The target is a DUF3846 domain-containing protein from Mycobacteriaceae.

Target sequence: MSLVKALVLTPYDQQLPNLPIVTIDTDNGGLRAIVGGWLEHIYGELGGDEVTVIVNEEGLKWGLPPNRLASSLIRELAPPEQSNLIGTAVVVGLKDDEYIDVTDQVIEWYRSVSQQ

Starting minibinder sequence: MRRRRRAFRLFMHELFVMALLLLSDESDGEVVANMNEDGETEAFYEGDDDPQVLTFEEIVRLLEAHPLYDEILDAADEYYLRQ

In silico complex, binder last:
């Protein structure tokens, strides 16, 4: 059991709750439980911290809606990613190739864009 | 027909995710999400000696009691009706 706090970005206009954090068990399918399918990872850094944004690899085949907030996040990463993400996205930190809790830098980014 | 069934399953999954987020917020993060052997999302309260696994129906009922439930349904309907 490897418990990690994840920020969950849904593709809807409203994010409920205002800070959508859930604890997931990354050893027992917690990422798949939220993403709803096979995982695709986007990697980068925000504020010097490693971040991964995880989406459904088959989102287009399933007709999942575009995720504007998650797409905005990956454009803020270093290196920036210009892809348009589809469906629910899960955001966690990385350290030495292991998942860690979502970083404070990501949470600060979320609060800055979601309070508009 | 088959498109309708897929869209319905996607809608139910999104409701389940939203319910988990609300439940996690109300419990100060004591709720843990994982996937059972049948590939279904389940949740439980961390720290219990004999943790009770919350079923999909129990989690959705908690969502139905939330004051923003109608807004969640409207948002989900809007996206899936465009499929």
């Amino acid at each position: 059991m490897s418990l990690v706090k994840a920020l969950v970005l849904t593709p809807y206009d409203q994010q409920l709750p205002n800070l959508p954090i859930v604890t997931i068990d990354t050893d027992n399918g917690g990422l798949r439980a939220i993403v709803g399918g096979w995982l695709e990872h986007i990697y980068g850094e925000l504020g010097g911290d490693e971040v991964t944004v995880i989406v459904n690899e088959e989102g287009l085949k399933w007709g999942l809606p575009p995720n504007r907030l998650a797409s905005s996040l990956i454009r803020e990463l270093a290196p920036p990613e210009q892809s348009n993400l589809i469906g629910t996205a899960v955001v966690v930190g990385l350290k030495d190739d292991e998942y860690i809790d979502v970083t404070d830098q990501v949470i600060e980014w979320y609060r800055s864009v979601s309070q508009q | 027909m088959r498109r309708r069934r897929r869209a319905f399953r996607l809608f139910m999954h999104e409701l389940f995710v939203m319910a988990l987020l609300l439940l996690s917020d109300e419990s100060d993060g004591e709720v843990v999400a994982n996937m059972n052997e049948d590939g279904e999302t389940e949740a439980f309260y961390e720290g219990d000696d004999d943790p009770q696994v919350l079923t999909f129906e129990e989690i959705v009922r908690l969502l139905e009691a939330h004051p923003l439930y109608d807004e969640i349904l409207d948002a989900a309907d809007e996206y899936y009706l465009r499929q």

All structures and binding effects described here are predicted by computation, and none is measured.

What happens when the binder takes p.Leu21Trp and p.Gln83Leu? In the starting design, our first reference, Leu21 in helix 1 rests against target Val8, Pro20 and Val22, while the terminal Gln83 grazes target Gly63.

Prediction: The mutant underperforms in silico and is dropped. It has no reliable placement on the target. Tryptophan may be too bulky, but neither edit is tested alone.

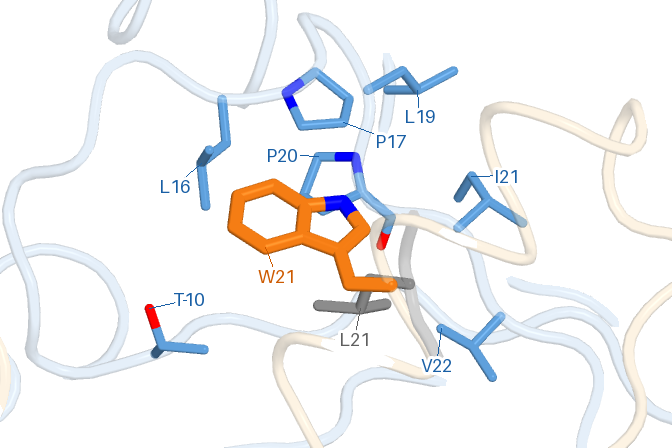
The p.Leu21Trp edit near target Pro20 and Val22, with the old side chain gray, the new one orange and target residues blue. Only one of the repeated predictions is pictured each time, with dashes for its possible hydrogen bonds; the text goes by what most predictions agree on, which may be fewer bonds.

How about p.Glu14Ile with p.Ala33His? Binder Glu14, in helix 1, touches target Tyr12 and hydrogen-bonds to target Thr88. Binder Ala33, in strand 1, pairs backbone to backbone with target Thr23 and Asp25.

Prediction: The pair is expected to hurt badly, and no dependable complex emerges. A lost polar contact or crowding beside the strand could be responsible.

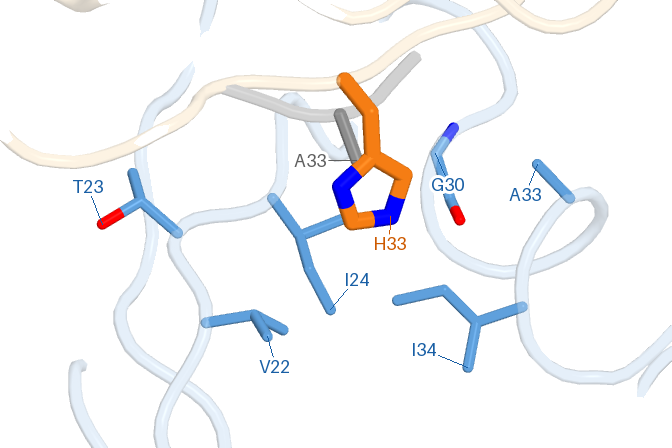
The p.Ala33His edit beside target Thr23, Ile24 and Ile34.

Can p.Leu21Tyr alone take over leucine's contacts with target Val8, Pro20 and Val22?

Prediction: The edit is predicted to be harmful. The binder's position becomes uncertain, perhaps because this nonpolar patch poorly accommodates a large ring with a hydroxyl.

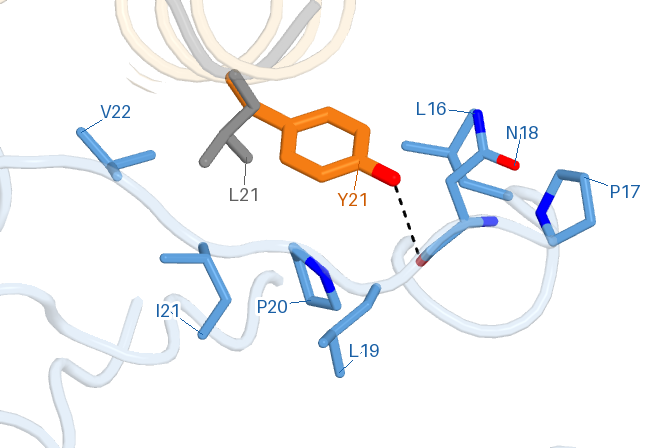
The p.Leu21Tyr edit near target Pro20, Ile21 and Val22.

What do p.Ser24Tyr and p.Asn34Ser do together? Binder Ser24, in helix 1, touches target Val22 and hydrogen-bonds to the backbone of target Ile21. Binder Asn34, in strand 1, lies against target Asn28.

Prediction: The modelled interface improves, and this mutant becomes the reference. Tyr24 covers target Ile21, Val22 and Thr23, while Ser34 hydrogen-bonds to the backbone of target Asn28. Binder Leu21, Ala33 and Phe44 gain contacts too. Broader packing plausibly contributes, though either edit could supply the gain.

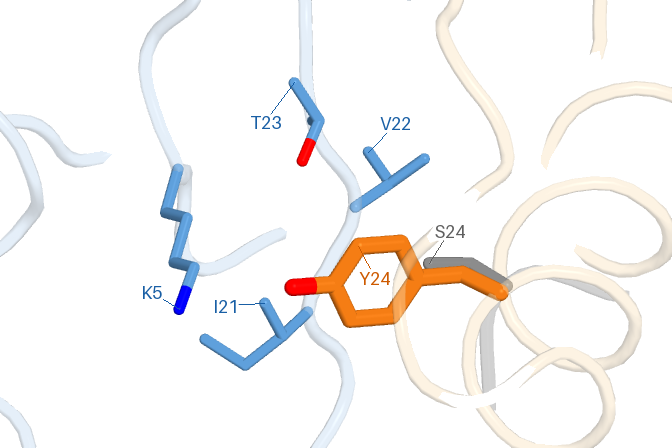
The p.Ser24Tyr edit beside target Ile21, Val22 and Thr23.

Does removing a charge with p.Asp25Gln matter? Binder Asp25, in helix 1, leans on target Pro17.

Prediction: The edit is predicted to be harmless, but without a gain it is not kept. Glutamine touches the same proline, suggesting that this contact needs no charge.

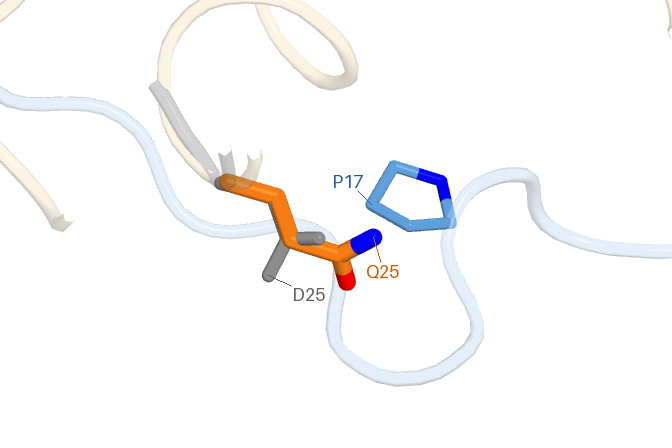
The p.Asp25Gln edit next to target Pro17.

What follows from p.Leu22Ile with p.Ala33Val? Binder Leu22, in helix 1, meets target Pro17, and binder Ala33 now touches target Ile34 besides pairing its backbone.

Prediction: In silico, the mutant roughly matches the reference, which stays. Ile22 only brushes the proline, and Val33 keeps the pairing but loses target Ile34. The backbone bonds apparently tolerate a modestly larger side chain.

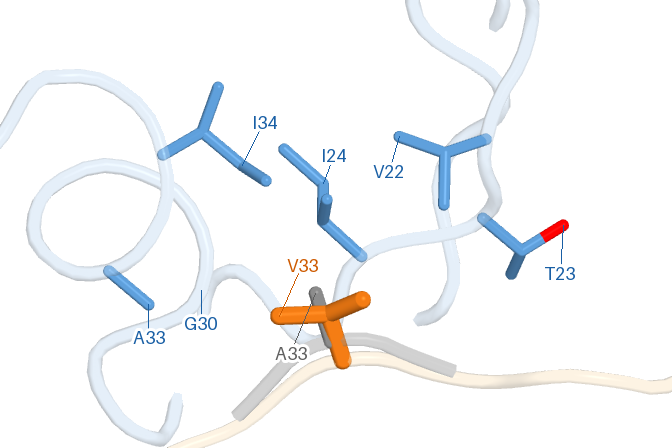
The p.Ala33Val edit near target Thr23 and Ile34.

And p.Arg6Tyr with p.Tyr79Gln? Binder Arg6, in helix 1, lies on target Trp62. Binder Tyr79, in helix 3, contacts target Tyr12 and Pro65.

Prediction: The pair is expected neither to help nor to hurt, and is set aside. Tyr6 still meets the tryptophan. Gln79 keeps target Tyr12 and trades Pro65 for a hydrogen bond to the backbone of target Pro11, possibly an even exchange.

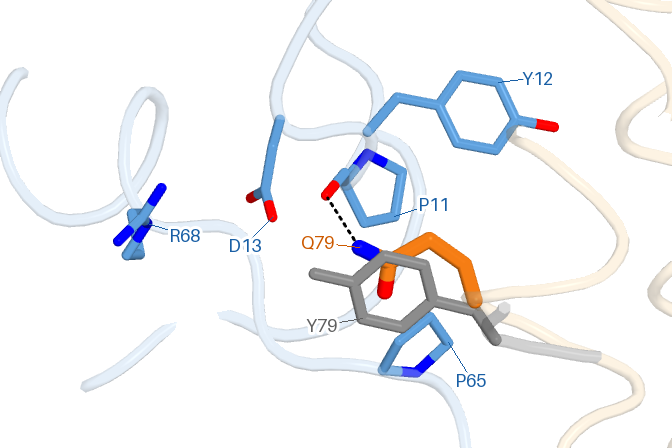
The p.Tyr79Gln edit among target Pro11, Tyr12 and Pro65.

How does p.Leu21Tyr fare in the current reference, where binder Leu21 touches target Ile21 as well as Val8, Pro20 and Val22?

Prediction: The modelled interface deteriorates sharply, leaving no trustworthy bound arrangement. Again, the ring probably does not fit where leucine does.

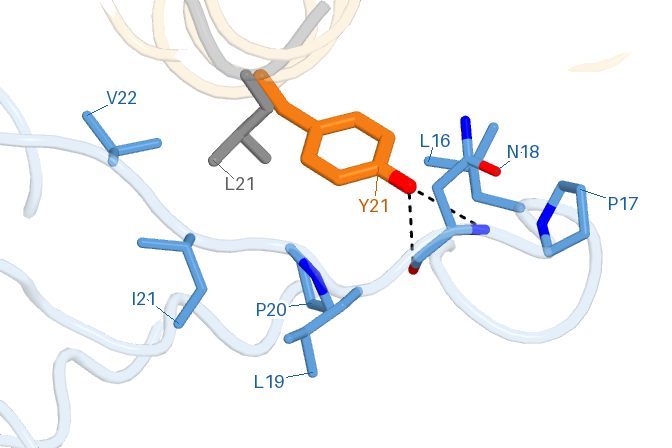
The p.Leu21Tyr edit facing target Pro20, Ile21 and Val22.

What if that leucine shrinks through p.Leu21Ala, alongside p.Glu71Asp? Binder Glu71, in helix 3, only skims target Gln14 and Leu16.

Prediction: This mutant underperforms in silico. Ala21 retains only target Pro20, and Asp71 grazes target Gln14. Lost hydrophobic packing is the likely cause, although the edits are not separated.

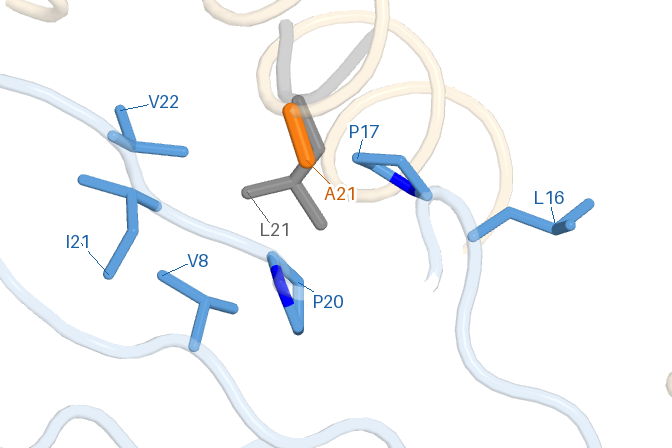
The p.Leu21Ala edit near target Val8, Pro20 and Val22.

What does reversing a charge with p.Arg6Glu do, where the binder lies on target Trp62?

Prediction: The modelled interface holds about level, and the reference stands. Glutamate also rests on the ring, so positive charge seems unnecessary.

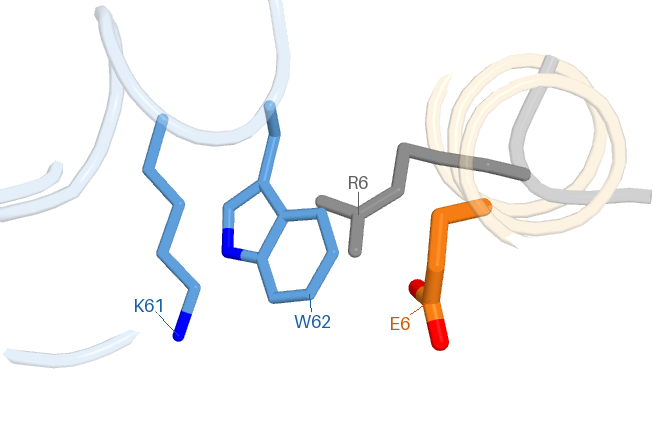
The p.Arg6Glu edit beside target Lys61 and Trp62.

How do p.Glu14Leu and p.Ala33Gln perform? Binder Glu14 engages target Tyr12 and Thr88, while binder Ala33 pairs with target Thr23 and Asp25 and touches target Ile34.

Prediction: The combination is predicted to be very harmful, and the binder cannot be placed with confidence. As before, position 14 turns nonpolar while position 33 grows, so either change or both may be responsible.

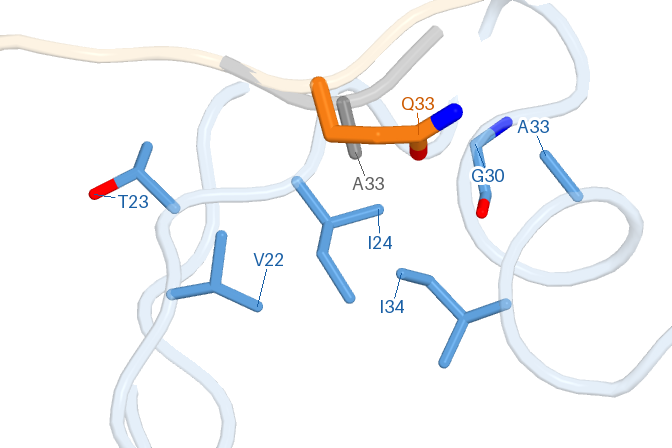
The p.Ala33Gln edit near target Thr23, Ile24 and Ile34.

Does p.Arg6His, replacing the binder's arginine against target Trp62, make a difference?

Prediction: It is predicted to be harmless and is not adopted. Histidine makes only glancing contact with the tryptophan, which suggests that this packing contributes little.

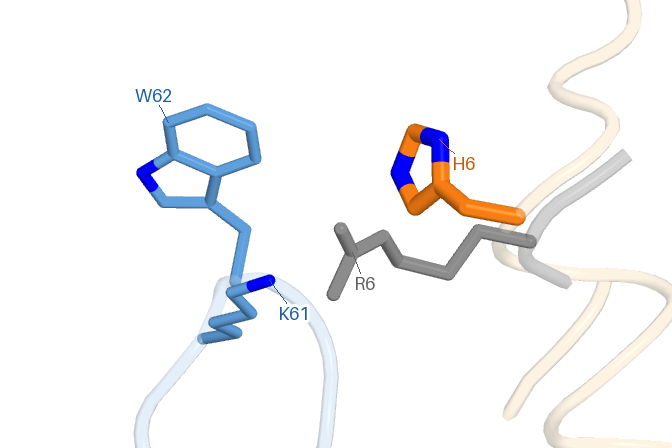
The p.Arg6His edit beside target Lys61 and Trp62.

What comes of p.Tyr24Ile, where the binder's ring spans target Ile21, Val22 and Thr23?

Prediction: The edit is expected to hurt. Isoleucine reaches only target Val22, and binder Leu21 loses target Ile21 and Val22, despite new contacts elsewhere. Tyrosine seems both to cover this stretch and to keep the nearby leucine seated.

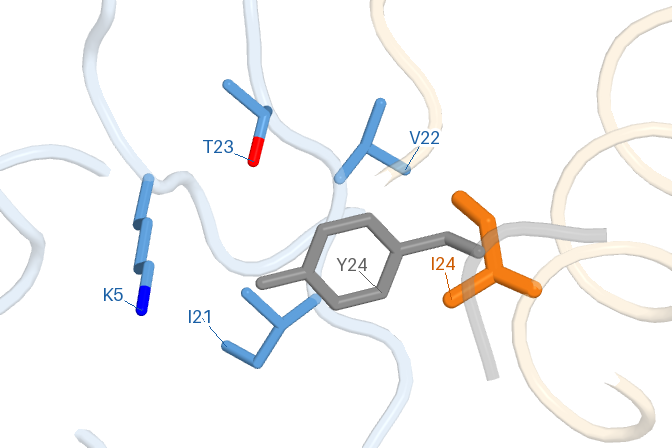
The p.Tyr24Ile edit beside target Ile21, Val22 and Thr23.

What about p.Ala76Lys in helix 3, where binder Ala76 scarcely reaches target Tyr12?

Prediction: The mutant performs much like the reference in silico and is left behind. Lys76 settles against target Tyr12, but binder Ala75 loses that ring and binder Glu14 loses its bond to target Thr88. Gains and losses may cancel.

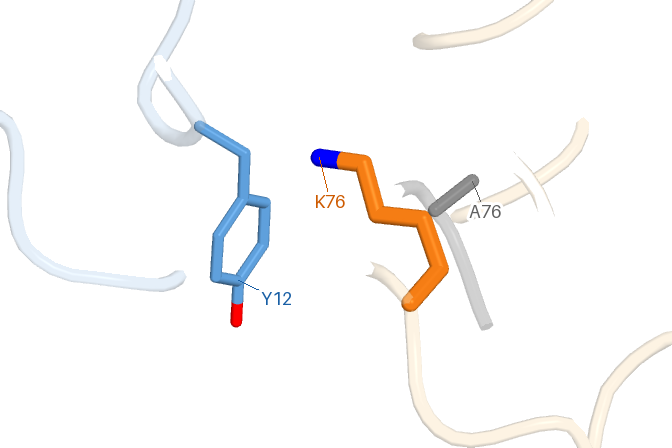
The p.Ala76Lys edit next to target Tyr12.

How does strand 2 respond to p.Thr41Pro? Binder Thr41 sits against target Ala33.

Prediction: The mutant outperforms the reference in silico and replaces it. Pro41 touches the same alanine, so the contacts do not explain the gain. Proline may stiffen the local backbone.

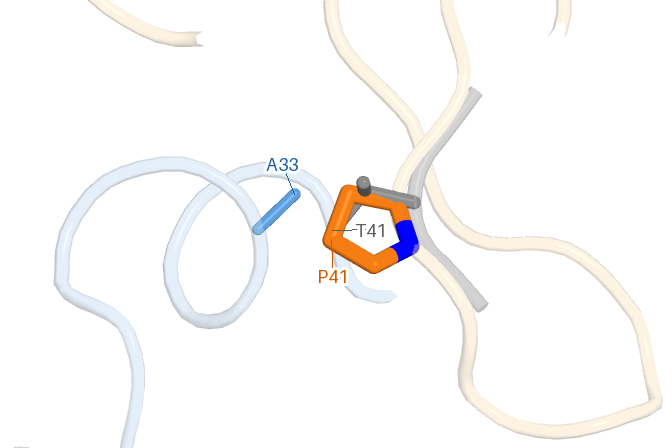
The p.Thr41Pro edit next to target Ala33.

What does a smaller ring do in p.Tyr79His, where the binder contacts target Tyr12 and Pro65?

Prediction: Little change is expected, and tyrosine stays. His79 keeps only the proline, suggesting that contact with target Tyr12 from here is dispensable.

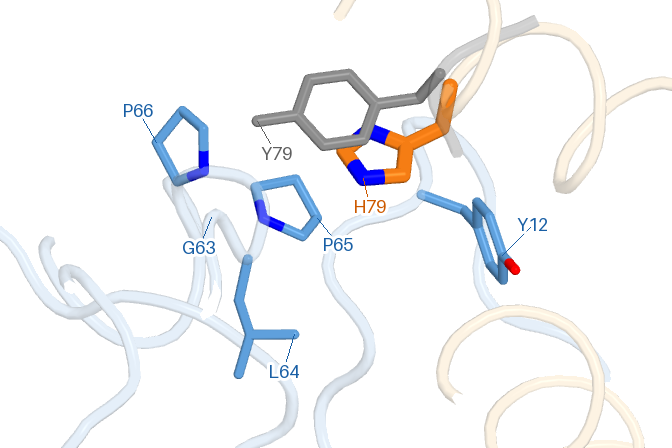
The p.Tyr79His edit near target Tyr12 and Pro65.

What happens with p.Ala75Arg? Binder Ala75, in helix 3, rests against target Tyr12.

Prediction: The modelled interface improves greatly, making this mutant the reference. Arg75 lies along target Tyr12 and Leu16 and hydrogen-bonds to the backbone of target Gln14. Binder Glu14 gains a hydrogen bond to target Tyr12, while binder Met18 leaves that ring. Arginine probably suits the site because its long stem packs while its tip reaches a backbone carbonyl.

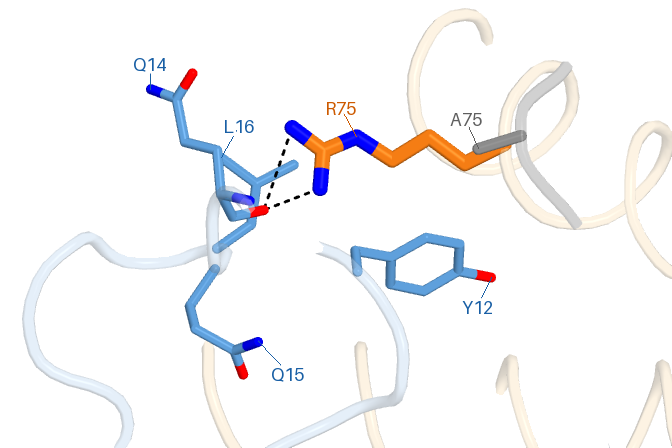
The p.Ala75Arg edit among target Tyr12, Gln14 and Leu16.

The best design overall carries p.Ser24Tyr, p.Asn34Ser, p.Thr41Pro and p.Ala75Arg. It far outperforms the start in silico, with a confidently predicted interface.

Final sequence: MRRRRRAFRLFMHELFVMALLLLYDESDGEVVASMNEDGEPEAFYEGDDDPQVLTFEEIVRLLEAHPLYDEILDRADEYYLRQ

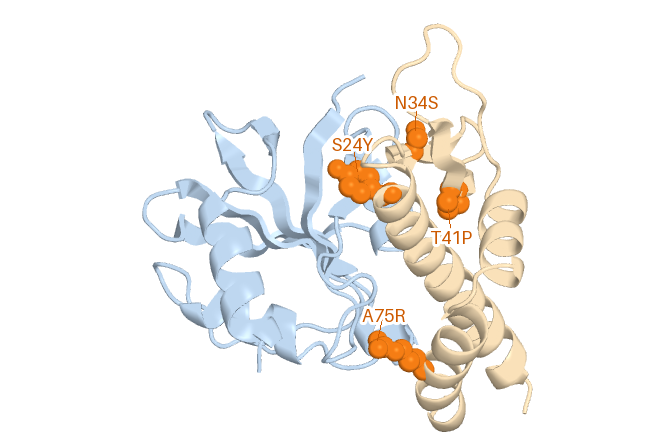
The final complex, with the target pale blue, the binder pale orange and side chains that differ from the start as orange spheres.

So what does this target want from a binder? The predictions favor leucine at binder position 21 and tyrosine at 24, together covering target Val8 and the stretch from Pro20 to Thr23. They also favor arginine at 75, against target Tyr12, Gln14 and Leu16, and proline at 41. Binder positions 33 and 35 supply backbone pairing with target Thr23, Asp25 and Asn28, with alanine or valine tolerated at 33. Binder Ser34 bonds to target Asn28, though its own contribution is untested. Binder positions 6, 22, 25, 76 and 79 accept the replacements tried, without evident gain.

The predictions argue against a large aromatic at binder position 21, probably alanine there too, and isoleucine in place of Tyr24. They also strongly disfavor a nonpolar replacement for Glu14 combined with a bulky residue at 33.